Designing a nanobody against a Desulfoluna acyl carrier protein

The target is an acyl carrier protein from Desulfoluna. The site is a helical surface where hydrophobic side chains lie among acidic ones.

Target sequence: MTVLGKIQATLADILDVDAENIGTETYLFRDLDVESIDLLELAVSLSSEFNIDVNDDEVFLKTLRVYLSEPGDHITDTRAYLMEKYPYLTASRVDEILADQEGGPVLKVKDIADYVTWRSDAA

Starting nanobody: QVQLQESGGGLVEAGGSLRLSCLGSGLDLDIYIGGWFRQAPGKEREFVASINFARDRPNYADSVKGRFTISRDNAKNTVYLQMSSLKPEDTAVYYCAGKQLGRPYVWGQGTQVTVSS

Modelled complex:
């Protein structure tokens, strides 16, 4: 089973929904309406299933929301900051996030898969 | 500050039972997963069981399903691991673990479980 397939199955189990309704472009918050306890269970499940140390601040883009909501000079090169802070995101995904942020939380299933792959390779 | 303390480890014959306890302090039970890991000599630490306190939802490693039961007592801030049908390969140091969102894992000191053949 692929990394994505395992994540789909894990999310489906946590949320009690059909895995076939979870795709790469599915938003965790906008589409699946996840709660904080569900994110915690996902992080714990990913850690055990893939034998990695999941940092839930990294994987769930927590710092992104804080950074983008703060006033200040650091916003002048937001793209570069996000690419440095979240090295598992591609340049294309960072551009997509910056264009998408007014629609609410931007976290997608594909971001989780990319994080897991990145964390597993960095081990 | 979350702190975890295990108890209940010991020596037991194959086929026997033990009950481990993990007393916690400083827990936010509304967003907390408690669990158990174990590490045998020369092996990596492996997941044994966890329980989502908010949803009362347990999870188990395949190697222990049907033999181990995890439970919790919110009034005592305690997680229990009831181990039955113990096998020599269950011999390990068992670690209580706890996780809150946005916080690092917290680990107990470990308790030795030895299953003799």

All structures and binding effects here are computed, and none is measured. Numbering runs sequentially along each chain, without an antibody scheme. Every change is in the nanobody, and each variant is compared with the baseline, the best design up to that point.

1. What do A54L, R55H and L101V do together? In CDR2, A54 touches target I37 and R55 forms salt bridges with target E35 and D38. In CDR3, L101 rests against target S36, L39, L40, D56 and F60. The trio is predicted to diminish binding sharply, and no reliable pose emerges. Lost charge and a shorter side chain at 101 are both plausible causes.

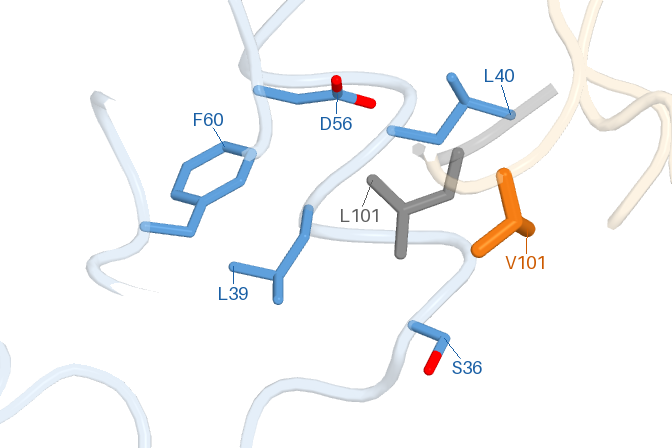
L101V overlaid on the earlier pose near target L39, L40 and F60, with the old side chain gray, the new one orange and target residues blue. Dashes in these pictures mark polar contacts in a single prediction; some don't hold up in repeat predictions, and the text doesn't count them.

2. How does N52V fare with G102Y? N52 in CDR2 touches target I37 and hydrogen-bonds to E41, while G102 in CDR3 bonds through its backbone to target D56. A large boost in binding is predicted, and this variant becomes the baseline. V52 lies against I37 and E41, and binder R55 trades E35 for E41. Y102 keeps the backbone bond and adds contact with D56, D57 and K62. Added packing probably helps, though neither change is isolated.

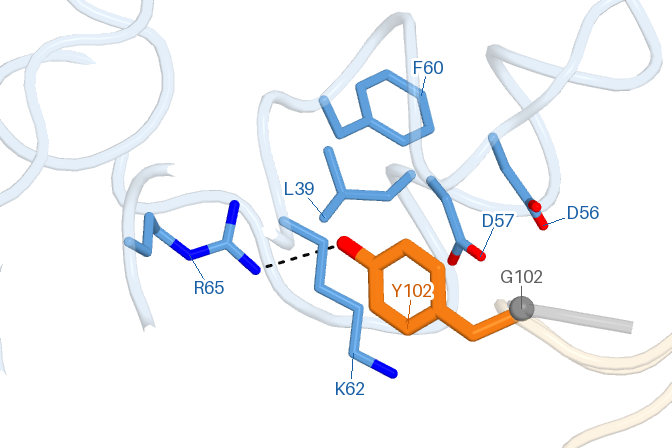
G102Y beside target D56, D57 and K62.

3. What follows from R55G with L101F? R55 now pairs with target D38 and E41, and L101 sits by target L39, L40 and F60. Predicted binding diminishes greatly, with no dependable pose. Glycine cannot form salt bridges, and phenylalanine may be too bulky for leucine's place.

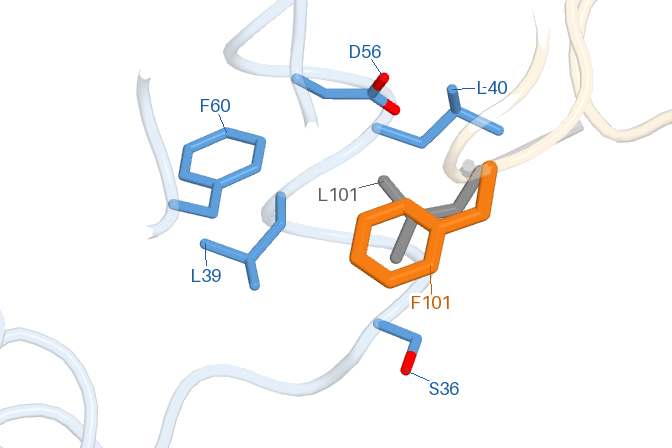
L101F beside target L39, L40 and F60.

4. What does Y32R do in CDR1? Y32 only grazes target L40. The change is predicted to diminish binding. R32 lies against L40, and binder R57 gains a hydrogen bond to the backbone of target D13, so the contacts do not explain the loss.

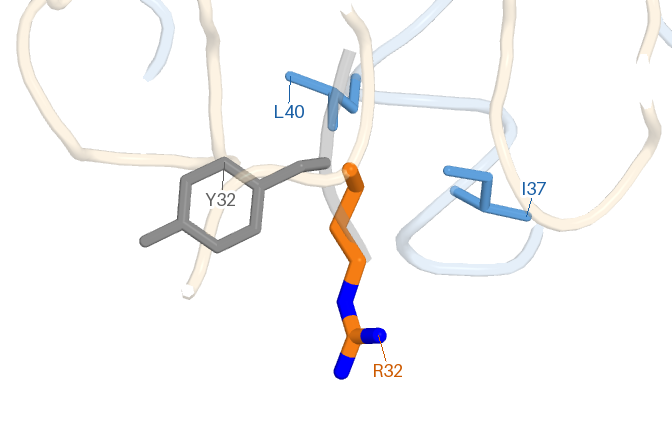
Y32R near target I37 and L40.

5. What about Y32L, S50L and Y102F? Y32 and S50 brush target L40 and V44 respectively, while Y102 covers target D56, D57 and K62. Together they are predicted to diminish binding severely. Yet L32 meets I37 and L40, L50 meets V44, and F102 adds F60. Extra hydrophobic contact is apparently not enough, and the cause remains unclear.

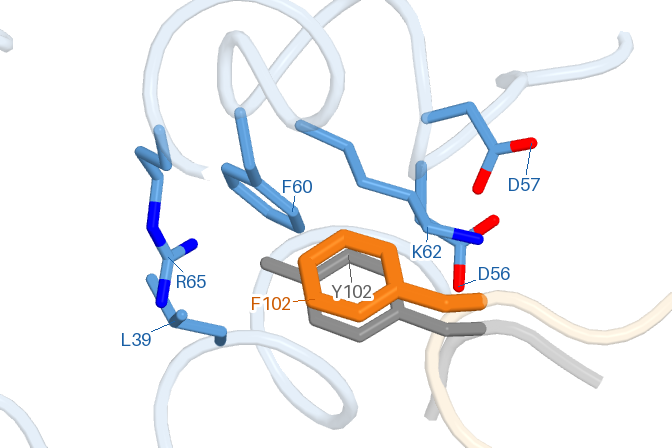
Y102F near target D56, D57, F60 and K62.

6. How does Y102D fare alone? The tyrosine lies across target D56, D57 and K62. Aspartate is predicted to diminish binding. It forms a salt bridge with K62 but brings its negative charge close to D56, and binder L101 loses target F60. Repulsion and the missing ring probably outweigh the new bridge.

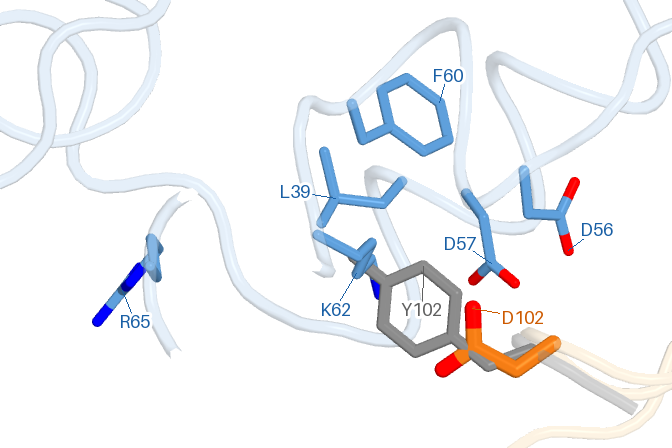
Y102D among target D56, D57 and K62.

7. What if V52K accompanies Y102D? V52 rests on target I37 and E41, and Y102 on target D56, D57 and K62. The pair is predicted to diminish binding steeply, leaving no trustworthy pose. Y102D alone costs less, so the lysine likely adds to the damage.

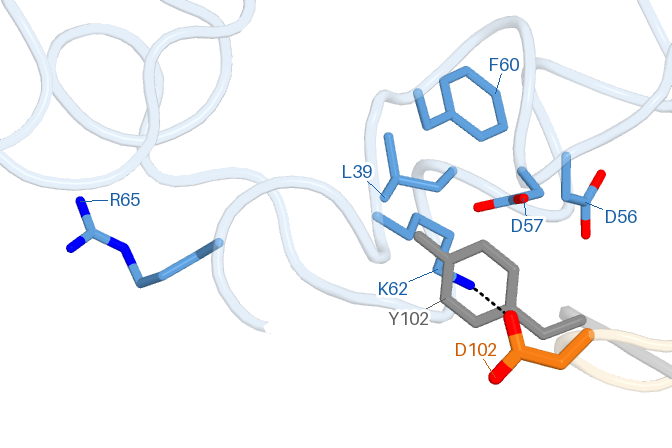
Y102D beside target D56, D57 and K62.

8. What do L29F, F53W and Y102S bring? L29 in CDR1 and F53 in CDR2 have no lasting target contact, while Y102 covers target D56, D57 and K62. Binding is predicted to diminish. F29 and W53 make no lasting contact either. S102 hydrogen-bonds to D57 and K62, but binder L101 again loses target F60, hinting that the ring supports its neighbor.

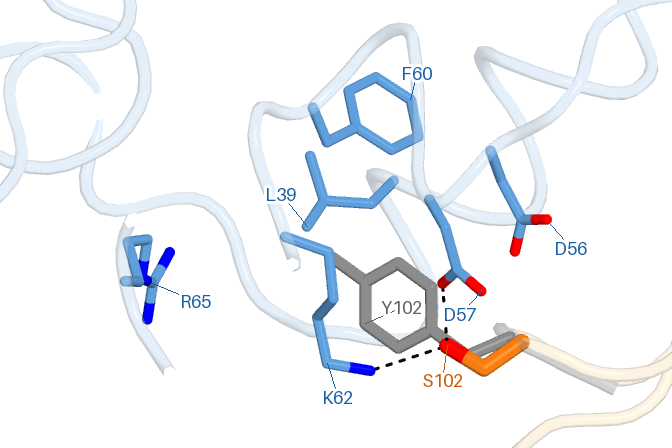
Y102S near target D56, D57 and K62.

9. What is the effect of D30S? D30 in CDR1 just reaches target I37. Serine is predicted to boost binding and joins the baseline. Its own contact stays faint, while binder R55 gains target I37, binder K99 gains target V44, and framework F47 loses target S48. Shedding a negative charge may help against so acidic a site.

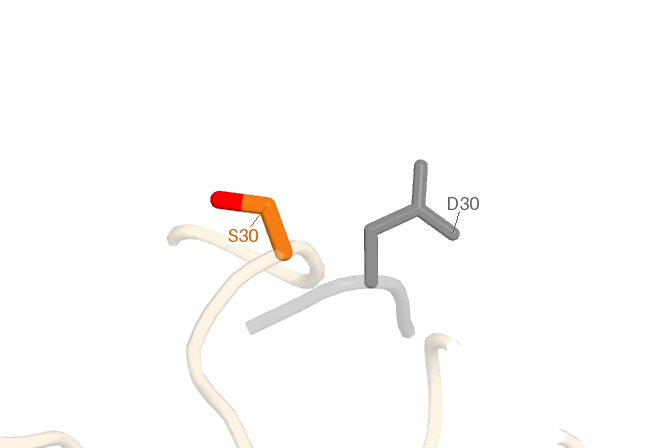
D30S, with no target residue near enough to draw.

10. What happens with R55A and R57G? R55 touches target I37 and pairs with D38 and E41, while R57, also in CDR2, pairs with target D13 and E41. The predicted result is greatly diminished binding. A55 only brushes D13, and G57 makes no steady contact. The backbones of binder F53 and A54 now bond to E41, which seems a poor substitute for the salt bridges.

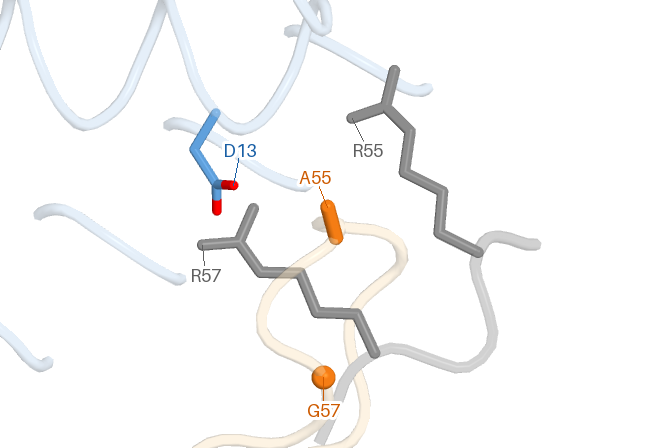
R55A and R57G near target D13, with the old binder overlaid on the new pose.

11. How do V52T and Y102S fare together? V52 touches target I37 and E41. In this baseline, Y102 covers target D56, D57, F60 and K62 and hydrogen-bonds to R65. The pair is predicted to diminish binding heavily. T52 gains a hydrogen bond to E41, and S102 bonds to D57 and K62 but misses F60 and R65. Small polar groups apparently fail to make up for lost nonpolar surface.

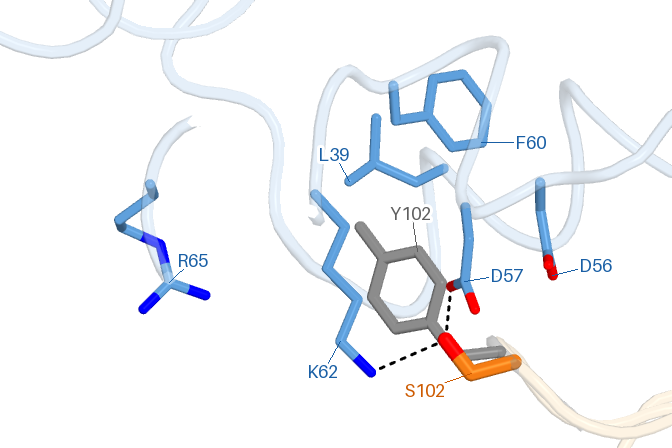
Y102S near target D57, F60, K62 and R65.

12. What comes of V52R, R57Y and Y105D? V52 lies on target I37 and E41, R57 pairs with target D13 and E41, and Y105 in CDR3 skims target V44. Predicted binding diminishes drastically, and no convincing pose appears. Crowding at 52, lost salt bridges and an added acid could each contribute.

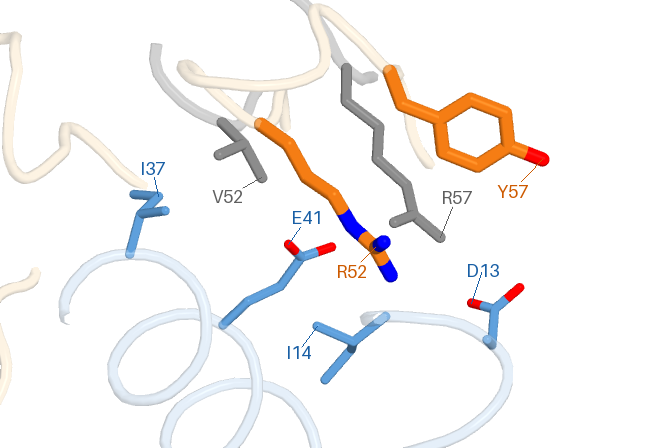
V52R and R57Y overlaid on the earlier pose near target D13, I37 and E41.

13. And R55I, R57F and Y102K? The arginines engage target D13, D38 and E41, while Y102 spans target D56, D57, F60, K62 and R65. This set is predicted to diminish binding sharply, without a reliable pose. Hydrophobic replacements cannot pair with the acids, and K102 may be repelled by K62 and R65.

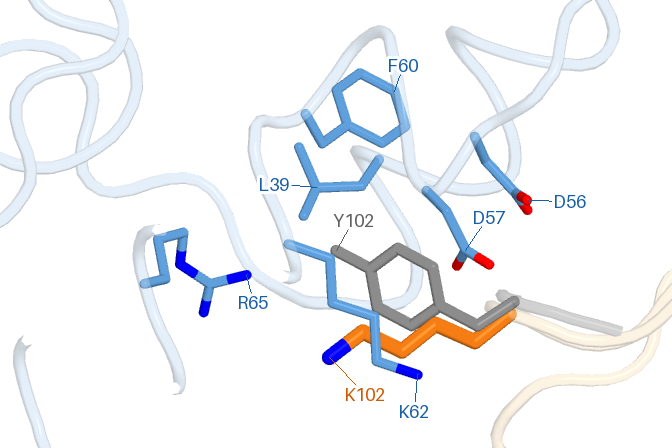
Y102K overlaid on the earlier pose near target D56, D57, K62 and R65.

14. What do R55S, Q100R and Y105H do? R55 pairs with target D38 and E41. In CDR3, Q100 grazes target L40 and D56, and Y105 grazes target V44. The variant is predicted to diminish binding greatly and has no dependable pose. A positive charge added elsewhere seems not to replace R55, though the other changes may carry their own costs.

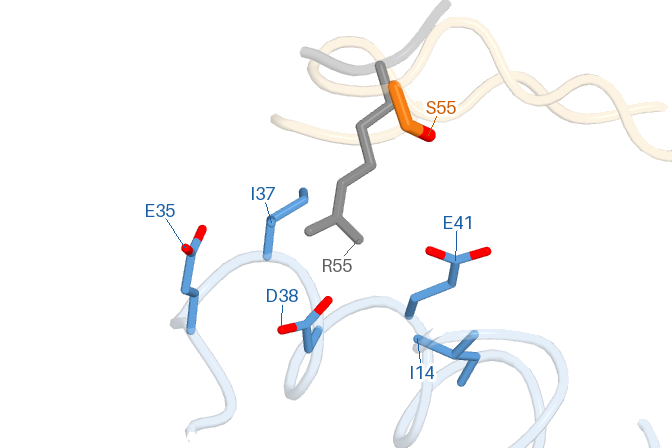
R55S overlaid on the earlier pose near target I37, D38 and E41.

15. How do L29P, I31N and F53W fare? L29 and F53 lack steady target contacts, and I31 in CDR1 lightly touches target S36, I37 and L40. They are predicted to boost binding, and all three enter the baseline. N31 only brushes L40, while P29 and W53 have no steady partner. The contacts do not explain the gain, though loop shape might.

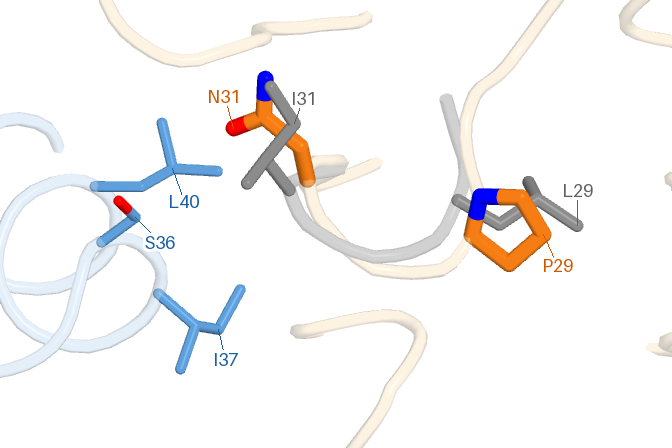
I31N and L29P, with target S36, I37 and L40.

16. What does L101V do by itself? L101 nestles among target S36, L39, L40, D56 and F60. This single change is predicted to diminish binding severely. V101 loses F60 and only skims the others, probably because it is too short to fill the space.

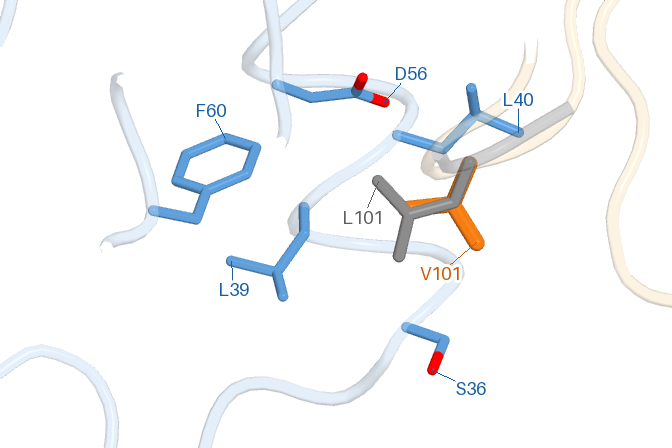
L101V near target L39, L40 and F60.

17. What does V52K do by itself? V52 sits against target I37 and E41. Lysine is predicted to diminish binding by a wide margin. It keeps both contacts and forms a salt bridge with E41, but binder R55 loses its hold on I37 and E41. The long, charged side chain seems to displace the arginine.

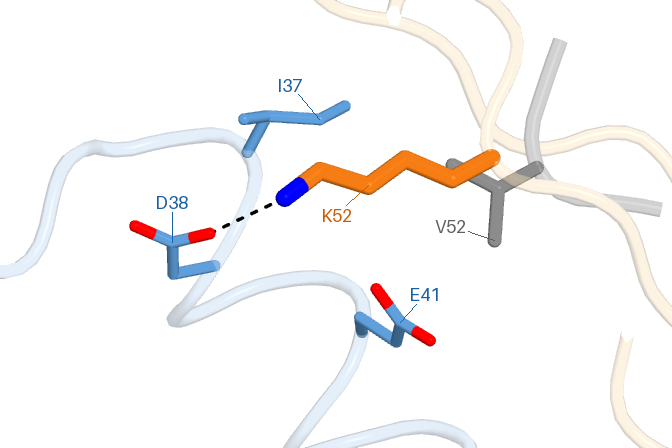
V52K near target I37, D38 and E41.

The best design is variant 15, which carries L29P, D30S, I31N, N52V, F53W and G102Y. It has a confidently modelled interface and is predicted to bind far better than the starting nanobody.

Final nanobody: QVQLQESGGGLVEAGGSLRLSCLGSGLDPSNYIGGWFRQAPGKEREFVASIVWARDRPNYADSVKGRFTISRDNAKNTVYLQMSSLKPEDTAVYYCAGKQLYRPYVWGQGTQVTVSS

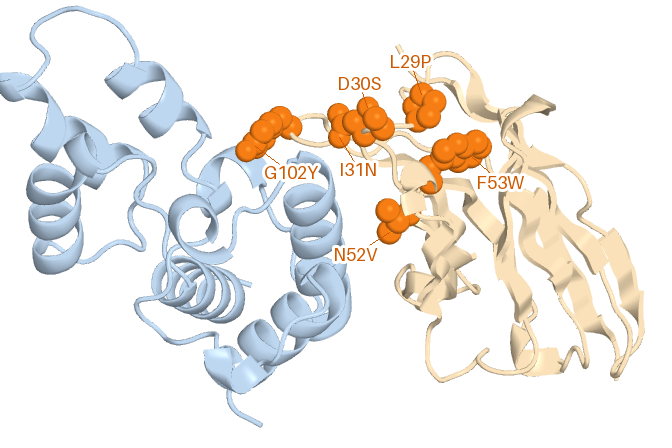
The final complex, with the target pale blue, the binder pale orange and side chains that differ from the start as orange spheres.

Against this target, the predictions favor hydrophobic packing flanked by well-placed positive charges. Binder L101 carries the contact with target L39, L40 and F60, where leucine's reach appears to matter. Beside it, position 102 does best with tyrosine, which spans target D56, D57, F60, K62 and R65. Position 52 favors compact, nonpolar valine against target I37. Binder I33 and K99, never varied, cover target L40 and V44, and K99 also pairs with target D56.

The predictions also favor arginines at binder 55 and 57 to meet target D13, D38 and E41. Every variant lacking either fares far worse, though always with more than one change. In CDR1, neutral serine is preferred to aspartate at 30, and tyrosine to arginine at 32. The changes to avoid are a shorter side chain at 101, a small or charged one at 102, and a long basic one at 52. A new salt bridge or hydrogen bond does not reliably improve predicted binding, especially when it costs an existing contact.